# Nanobody changes against undecaprenyl-phosphate mannosyltransferase

A histidine, whose ring can both pack and hydrogen-bond, sits on a helix of the target, undecaprenyl-phosphate mannosyltransferase from Planctomycetota. The starting nanobody is modelled against this helix and the neighbouring loops. All structures and outcomes here are computed predictions, with no affinity measurements behind them.

Target sequence: MRILVAIPVYNEEQYVTGVLAEVGKYTKDILVVDDGSTDETPSLLARQPVDVVRHKRNRGYGRSIRDAIRWASCYGYDWLITMDCDEQHEPRSLPDFFEAIEKAGKEDGHGADIISGSRYLHCEACGGGELVPEDRREINKTVTGWVKETLGYEITDSFCGFKACRVSGLRKMQLDRDGYAIPLQFWVQAKSHGLKVDEVPIRLIYNDPNRSFGEKLDDPAHRIALYREVWENELSRTANMRENCMPADCVEEKVEADASQA

Starting nanobody: QVQLQESGGGLVQAGGSLRLSCAASGRIPSTTVFGWFRQAPGKEREFVAAVGWNSGSTYNADSVKGRFTISRDNAKNTVSLQMNSLKPEDTAVYYCAAISIDGYDDEEYAYWGQGTQVTVSS

Structure prediction before any mutation:
Amino acid sequence: MRILVAIPVYNEEQYVTGVLAEVGKYTKDILVVDDGSTDETPSLLARQPVDVVRHKRNRGYGRSIRDAIRWASCYGYDWLITMDCDEQHEPRSLPDFFEAIEKAGKEDGHGADIISGSRYLHCEACGGGELVPEDRREINKTVTGWVKETLGYEITDSFCGFKACRVSGLRKMQLDRDGYAIPLQFWVQAKSHGLKVDEVPIRLIYNDPNRSFGEKLDDPAHRIALYREVWENELSRTANMRENCMPADCVEEKVEADASQA
Amino acid sequence: QVQLQESGGGLVQAGGSLRLSCAASGRIPSTTVFGWFRQAPGKEREFVAAVGWNSGSTYNADSVKGRFTISRDNAKNTVSLQMNSLKPEDTAVYYCAAISIDGYDDEEYAYWGQGTQVTVSS
């Protein structure tokens, strides 16, 4: 069983070396997707024993996830674990994901296909959910409610980027959002393909208690309305795709050319 | 790139009605939500109502439910807020806003108008 850990980064010169050193304690199968960093991140990555895909410019979080999926598929990985580089996703949670992957077992339709991290799942070993700002918790709670009510998934953190997914399940999805709305698309796609979901609690390291989404998306009600537009759009698109035969697509990957620019 | 211009503010007596209008110019991405916000002196800016540009779905703050109605007109590129049963506590500067996801780069963008004053006298 081959498991890839993929880490999207953009301007993470402060954290990237430390995060990779910590991840390297648990695995050597590491991909970094450098989303066109303009700081010292590319120079720091050039010294690391990891595979690197580098975008020529910032293309977005969802594009980085999509490229990680293509890499995992093309190089024959069975599972893809995605995690953030900003220390909010503790690398020490990786053994819990490996254990959950072992428990999910072979692809026979009975075990989990998606193991989703949760910052809000209560356990005595996890101190996560209480440290998250209230406005971010409200948005996540609302969207997570849509996932439960519309899709029937019993999850607690719909926006957590720390996930392990079967590559065969990911290949069925048509994830075409490049930005931070991609989790909404992900869950609708997962359900449309009958994928099974389990959760793993993760610890939250919160560096700045006053951090927000930024001025353009700081209002929770306005952001919830925007996410509802994305959600409804994806539900409609997926219903139409189920009526039409969806093509399988596999093309030669060109990402190694960008990695040579270290 | 999207420019927003509010109109229709003014002075109105309690119990009266007022209609705000927001004209949008420039390219409006299909995944866009227009909204109205208000800010009274010394208070934080407050969400009032929103409408999905494509879907027409509406959302209202609890404080204005049943009294305010947001609508959009895709042909005129306008969003309106019908305010009925106005109260003195509705006195504020009202801002038209839009958040969108641009289909080209899938980035989230916010646009704000300059605001229009609504004053409700007792």

Numbering is sequential along each chain, not by an antibody scheme. Each mutant changes the best design so far and is compared with it.

## Mutant 1: V33F

What does an aromatic ring do at this CDR1 position?

Prediction: The mutant binds more weakly. Val33 packs against the target's His222, Ala225, Leu226 and Glu229, and its backbone hydrogen-bonds to His222. Phe33 yields no reliable pose, perhaps because a ring is too large so near the helix.

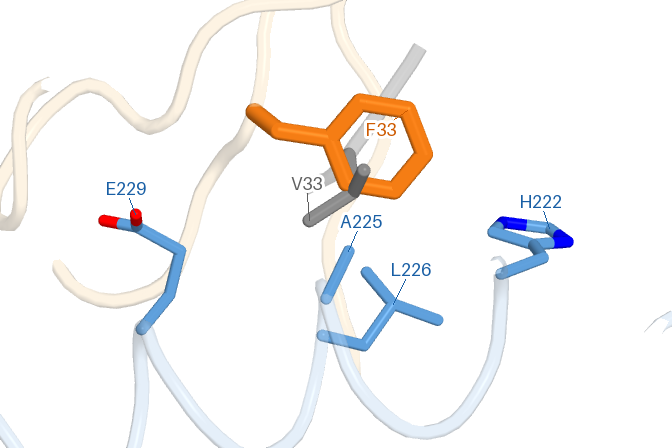
V33F beside the target's His222, Ala225, Leu226 and Glu229, with the old side chain gray, the new one orange and target residues blue. Here and below, any dashes link polar atoms that lie close in one sampled model; the discussion ignores those that don't recur across predictions.

## Mutant 2: D106R

What follows from reversing this charge in CDR3?

Prediction: The change is harmful. Asp106 forms a salt bridge with the target's Arg177 and hydrogen-bonds to the backbone of Asp178 and Gly179. The mutant cannot be placed with confidence. Arginine is long, positive and unable to accept those hydrogen bonds, so it probably suits this loop poorly.

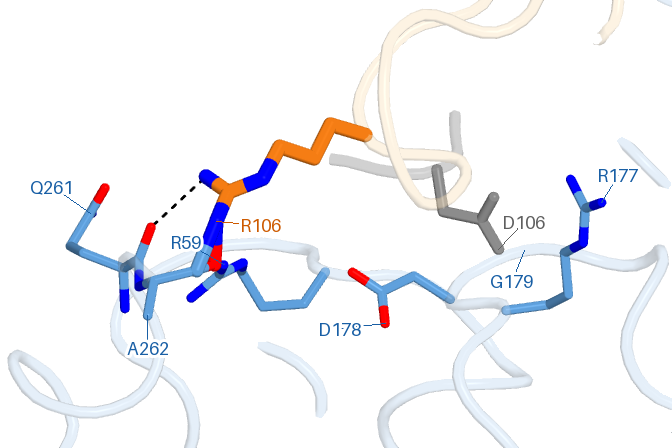
D106R with target residues including Arg177, Asp178 and Gly179.

## Mutant 3: D106Q

How does a neutral amide fare there?

Prediction: It comes out behind, with an uncertain pose. Glutamine can hydrogen-bond, but it lacks the charge that pairs Asp106 with the target's Arg177, and it reaches further. Either difference could matter.

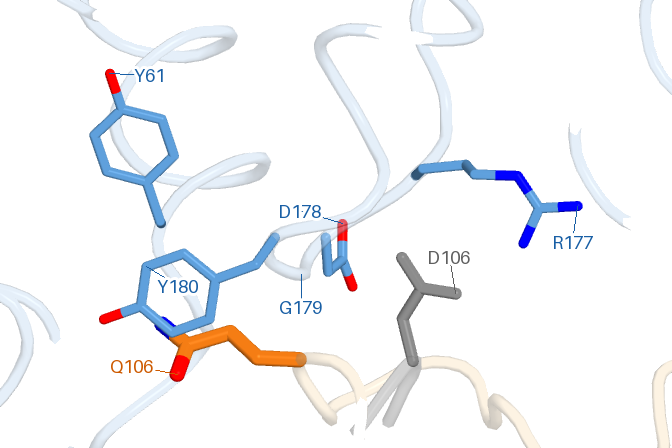
D106Q laid onto the earlier pose, near target residues including Arg177, Asp178 and Gly179.

## Mutant 4: E108Y

What happens when tyrosine replaces this CDR3 acid?

Prediction: The modelled interaction gets weaker. Glu108 makes a salt bridge with the target's Arg223, rests against Leu217 and Leu226, and bonds through its backbone to Lys216. Tyr108 gives no dependable pose, and losing the charge pair is a plausible cause.

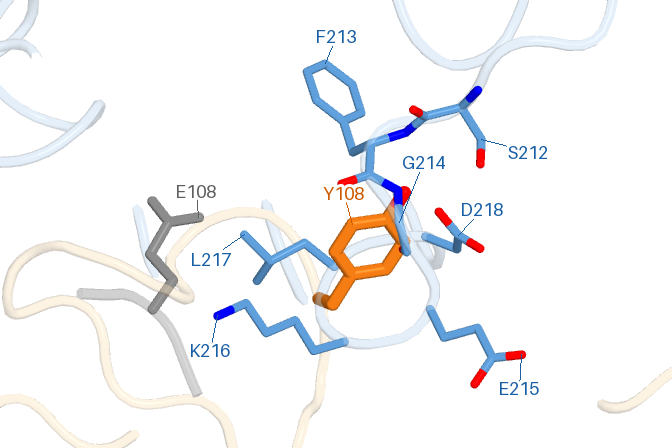
E108Y laid onto the earlier pose, near target residues including Lys216, Leu217 and Asp218.

## Mutant 5: Y59S

What is the effect of a smaller side chain in CDR2?

Prediction: The mutant underperforms in silico. The binder's Tyr59 lies against the target's Ala225 and Arg228. Serine keeps a hydroxyl but probably cannot cover that surface, and no clear binding mode emerges.

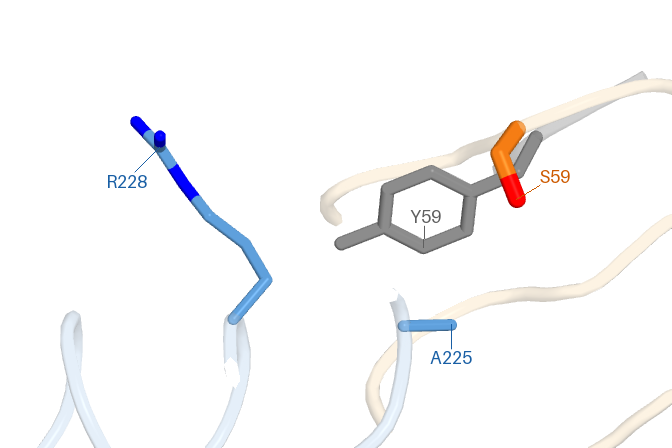
Y59S beside the target's Ala225 and Arg228.

## Mutant 6: G52S

How does serine compare with this CDR2 glycine?

Prediction: Serine comes out behind. Gly52 only grazes the target's Glu229, yet the mutant has no trustworthy pose. So faint a contact does not explain the result.

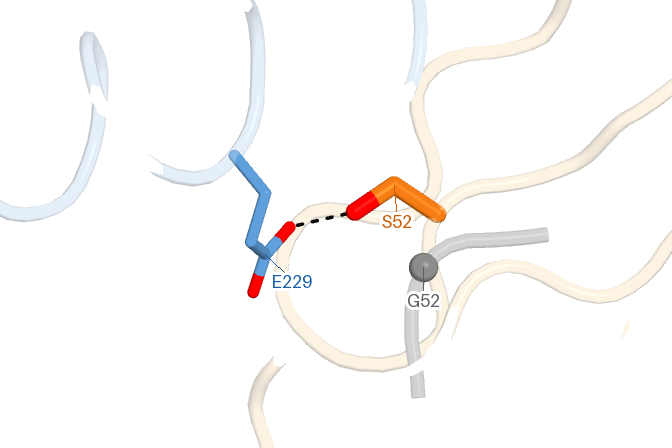
G52S beside the target's Glu229.

## Mutant 7: I99Y

What does swapping an aliphatic side chain for an aromatic one do in CDR3?

Prediction: Binding is expected to weaken. Ile99 nestles against the target's Leu217, His222 and Leu226, a largely nonpolar patch. With Tyr99 the placement becomes uncertain, suggesting that a long, rigid ring with a polar tip fits less well. The starting nanobody remains the best design so far.

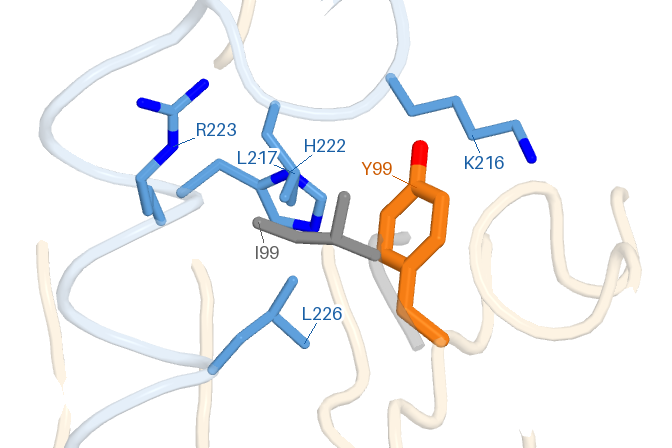
I99Y with target residues including Leu217, His222 and Leu226.

## Mutant 8: G35Q

What comes of adding a side chain at this CDR1 glycine?

Prediction: The change is helpful and is carried forward. Gly35 and Gln35 both merely brush the target's His222, but the pose shifts. The binder's Thr31 gains packing on Val230, Ser55 gains packing on Glu232, and the Trp53 backbone bonds to Glu229. Meanwhile Val33 loses its hydrogen bond to His222 and its packing on His222 and Glu229. The benefit seems to come from reseating the nanobody.

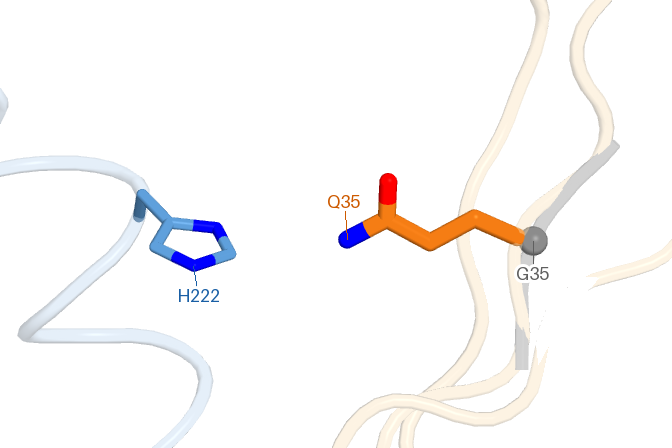
G35Q near the target's His222, with the old binder laid onto the new pose.

## Mutant 9: V33F

How does phenylalanine fare with Gln35 present?

Prediction: The mutant binds much more weakly. Val33 now packs on the target's Ala225 and Leu226, whereas Phe33 leaves the complex without a convincing pose. The shifted arrangement apparently offers no room for a ring either.

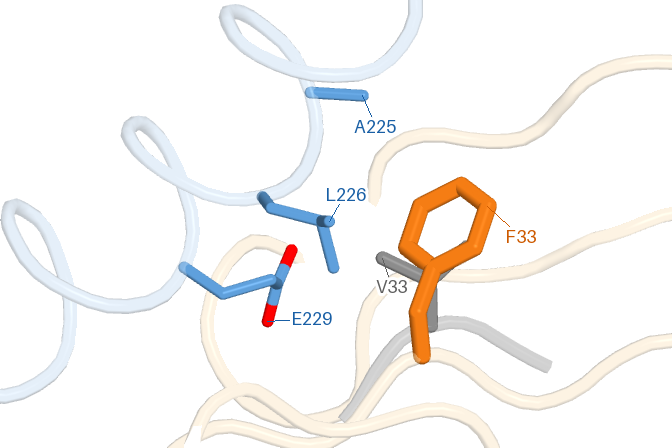
V33F beside the target's Ala225, Leu226 and Glu229.

## Mutant 10: Y104G

What happens when this CDR3 side chain is removed?

Prediction: The mutant outperforms in silico and becomes the best design so far. Tyr104 hydrogen-bonds to the target's Arg57, packs on its Arg59 and pairs backbone to backbone with Gly179. Gly104 gives up the side-chain contacts but pairs with both Asp178 and Gly179, while the binder's Gly103 loses its bond to Asp178.

Glycine's flexibility may let CDR3 lie more comfortably along the target loop. The gain comes despite the binder's Glu108 moving near the like-charged Asp218 of the target.

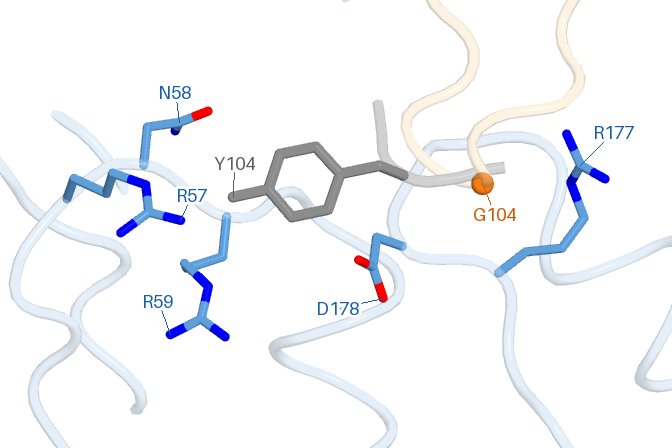
Y104G with target residues including Arg57, Arg59 and Asp178.

## Mutant 11: I101L

How does leucine compare with its isomer in CDR3?

Prediction: Leucine comes out ahead and is kept. In the current pose, both residues pack on the target's Leu226, Tyr227 and Val230 and make a backbone hydrogen bond to Arg177. The contacts therefore do not explain the gain, though branching further from the backbone might fit this hydrophobic patch better.

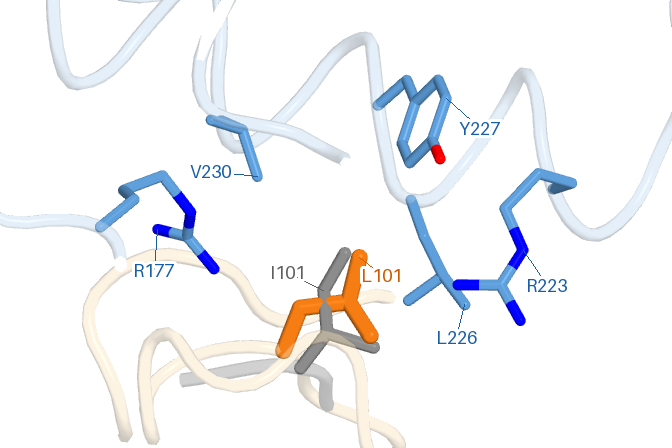
I101L beside the target's Arg177, Arg223, Leu226, Tyr227 and Val230.

## Mutant 12: D106E

What does lengthening the acid do?

Prediction: The modelled interaction gets much weaker. Asp106 now sits against the target's Gly179, Tyr180 and Ala181, hydrogen-bonding to the backbone of the latter pair. Glu106 holds no lasting contact. The binder's Gly104 also loses its bonds to Asp178 and Gly179, and Asn54 its bond to the Glu229 backbone.

The charge is unchanged, so reach appears important. Arginine and glutamine are also longer than aspartate.

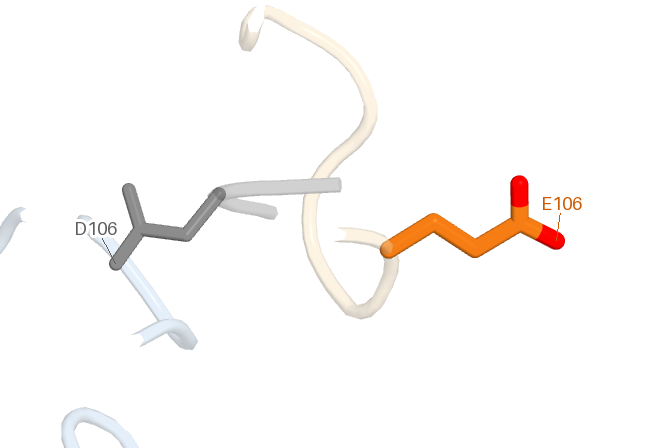
D106E with the old binder laid onto the new pose, where no target residue is close enough to be drawn.

## Mutant 13: V33F

How does the ring fare alongside Gln35, Leu101 and Gly104?

Prediction: It falls far behind. Val33 contacts the target's Ala225 and Leu226, but Phe33 keeps only Ala225. Packing is also lost between the binder's Thr31 and Asn233, Tyr59 and Ala225, and Ile99 and Leu226. The ring may prop the nanobody away from the helix, which would fit both earlier V33F mutants.

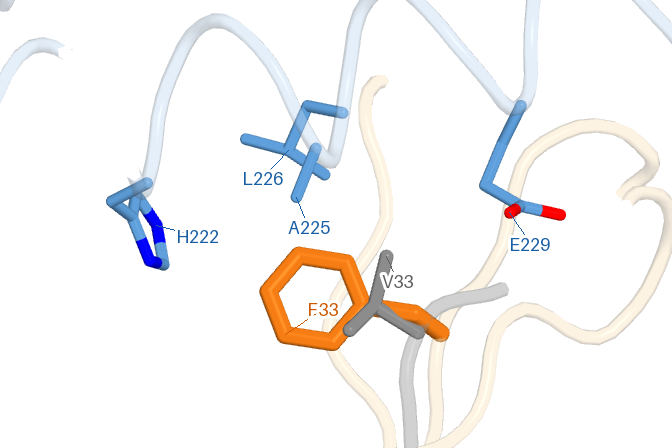
V33F beside the target's His222, Ala225, Leu226 and Glu229.

## Mutant 14: G103F

What does a ring do at this CDR3 glycine?

Prediction: The change is harmful. Gly103 has no persistent target contact, while Phe103 packs on the target's Asp176 and Arg177, and the binder's Asp106 gains a bond to the Gly179 backbone. However, Leu101 leaves Val230, Gly104 loses its bond to Gly179, and Glu108 loses its salt bridge with Arg223. The new contacts seem to cost more than they bring.

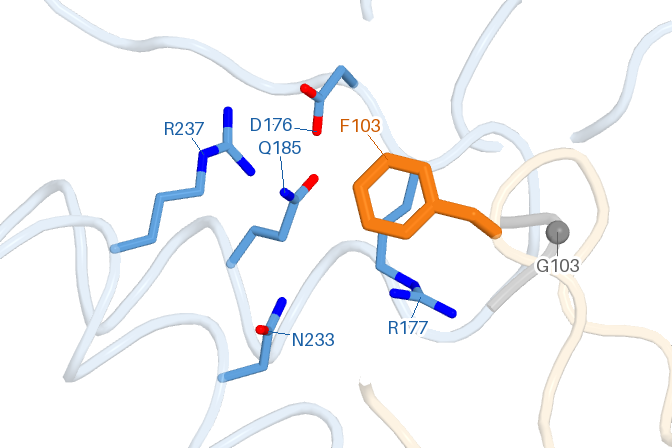
G103F with target residues including Asp176 and Arg177.

## Mutant 15: L101T

How does a small polar residue compare with leucine?

Prediction: Binding is expected to be far weaker. Leu101 packs on the target's Leu226, Tyr227 and Val230 and bonds to Arg177, but Thr101 only skims Arg177, Leu226 and Val230. The binder's Trp53 and Asn54 lose hydrogen bonds to Glu229, and Ile99 leaves His222. New packing by Phe47 on Ala221 and His222, and by Tyr59 on Ile224, does not compensate. Threonine probably lacks the nonpolar bulk that leucine and isoleucine supply.

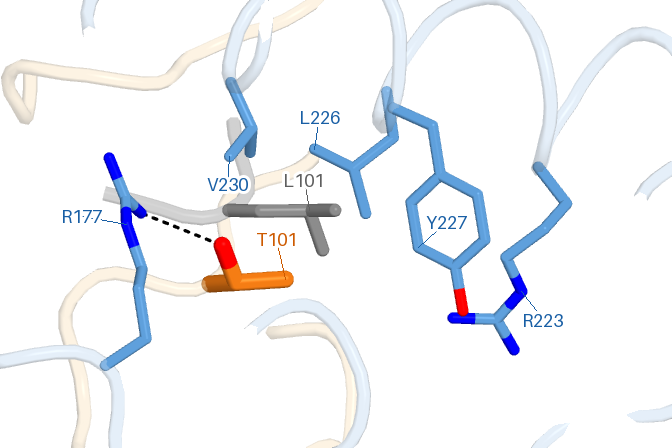
L101T beside the target's Arg177, Arg223, Leu226, Tyr227 and Val230.

## Mutant 16: E108A

What follows from trimming this acid to a methyl group?

Prediction: The mutant underperforms badly in silico. Glu108 now hydrogen-bonds to the target's His222, packs on His222 and Leu226, and pairs with Arg223. Ala108 gives no reliable pose. With both a larger and a smaller neutral residue faring worse, the carboxylate is likely what counts.

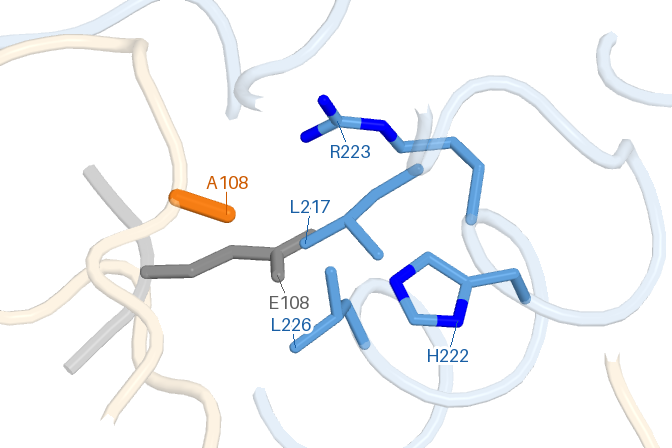
E108A beside the target's Leu217, His222, Arg223 and Leu226.

## Mutant 17: T31L

What does a larger, nonpolar residue do here in CDR1?

Prediction: The change is very harmful. Thr31 and Leu31 both pack on the target's Glu229, Val230 and Asn233, so the differences lie elsewhere. The binder's Trp53 and Asn54 lose hydrogen bonds to Glu229, and Leu101 loses its bond to Arg177. Phe47 gains packing on Asp219 and Ala221, and Tyr59 on Ile224. The extra bulk may tilt the nanobody, trading hydrogen bonds for less useful packing.

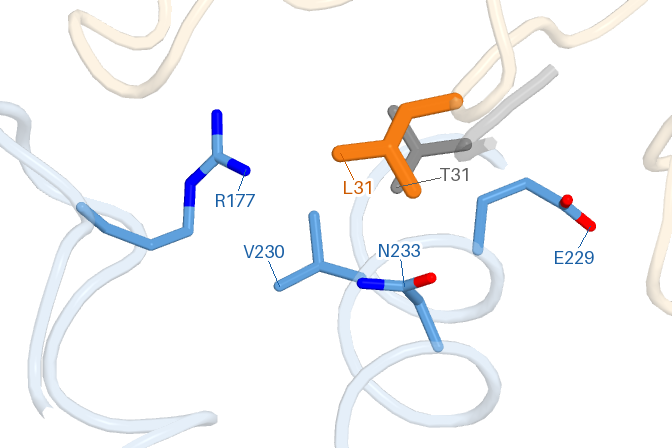
T31L beside the target's Arg177, Glu229, Val230 and Asn233.

## The resulting design

The best design overall is mutant 11, which carries G35Q, Y104G and I101L. It is predicted to bind far more tightly than the starting nanobody, though its modelled interface is only moderately certain.

Final nanobody: QVQLQESGGGLVQAGGSLRLSCAASGRIPSTTVFQWFRQAPGKEREFVAAVGWNSGSTYNADSVKGRFTISRDNAKNTVSLQMNSLKPEDTAVYYCAAISLDGGDDEEYAYWGQGTQVTVSS

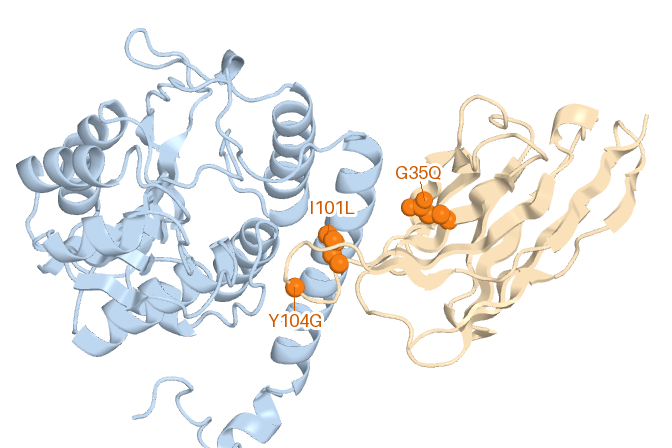
The whole final complex, with the target pale blue, the binder pale orange and side chains that differ from the start as orange spheres.

## What this target wants from a binder

The predictions favor aliphatic side chains against the target's helix: binder Val33 on Ala225 and Leu226, Ile99 on His222 and Leu226, and Leu101 on Leu226, Tyr227 and Val230. Small Thr31 and aromatic Tyr59 flank this packing, and Gln35 seems to help set the pose.

They also favor precisely placed polar groups. The binder's Glu108 engages the target's His222 and Arg223, while Trp53, Asn54 and Ser55 hydrogen-bond to Glu229. Along the target loop from Asp178 to Ala181, binder Gly104 and the short acid Asp106 bond to the backbone.

The changes to avoid, on these predictions, are rings at binder positions 33, 99 and 103, added bulk at 31 or 52, smaller polar residues at 59 or 101, longer side chains at 106, and loss of the acid at 108.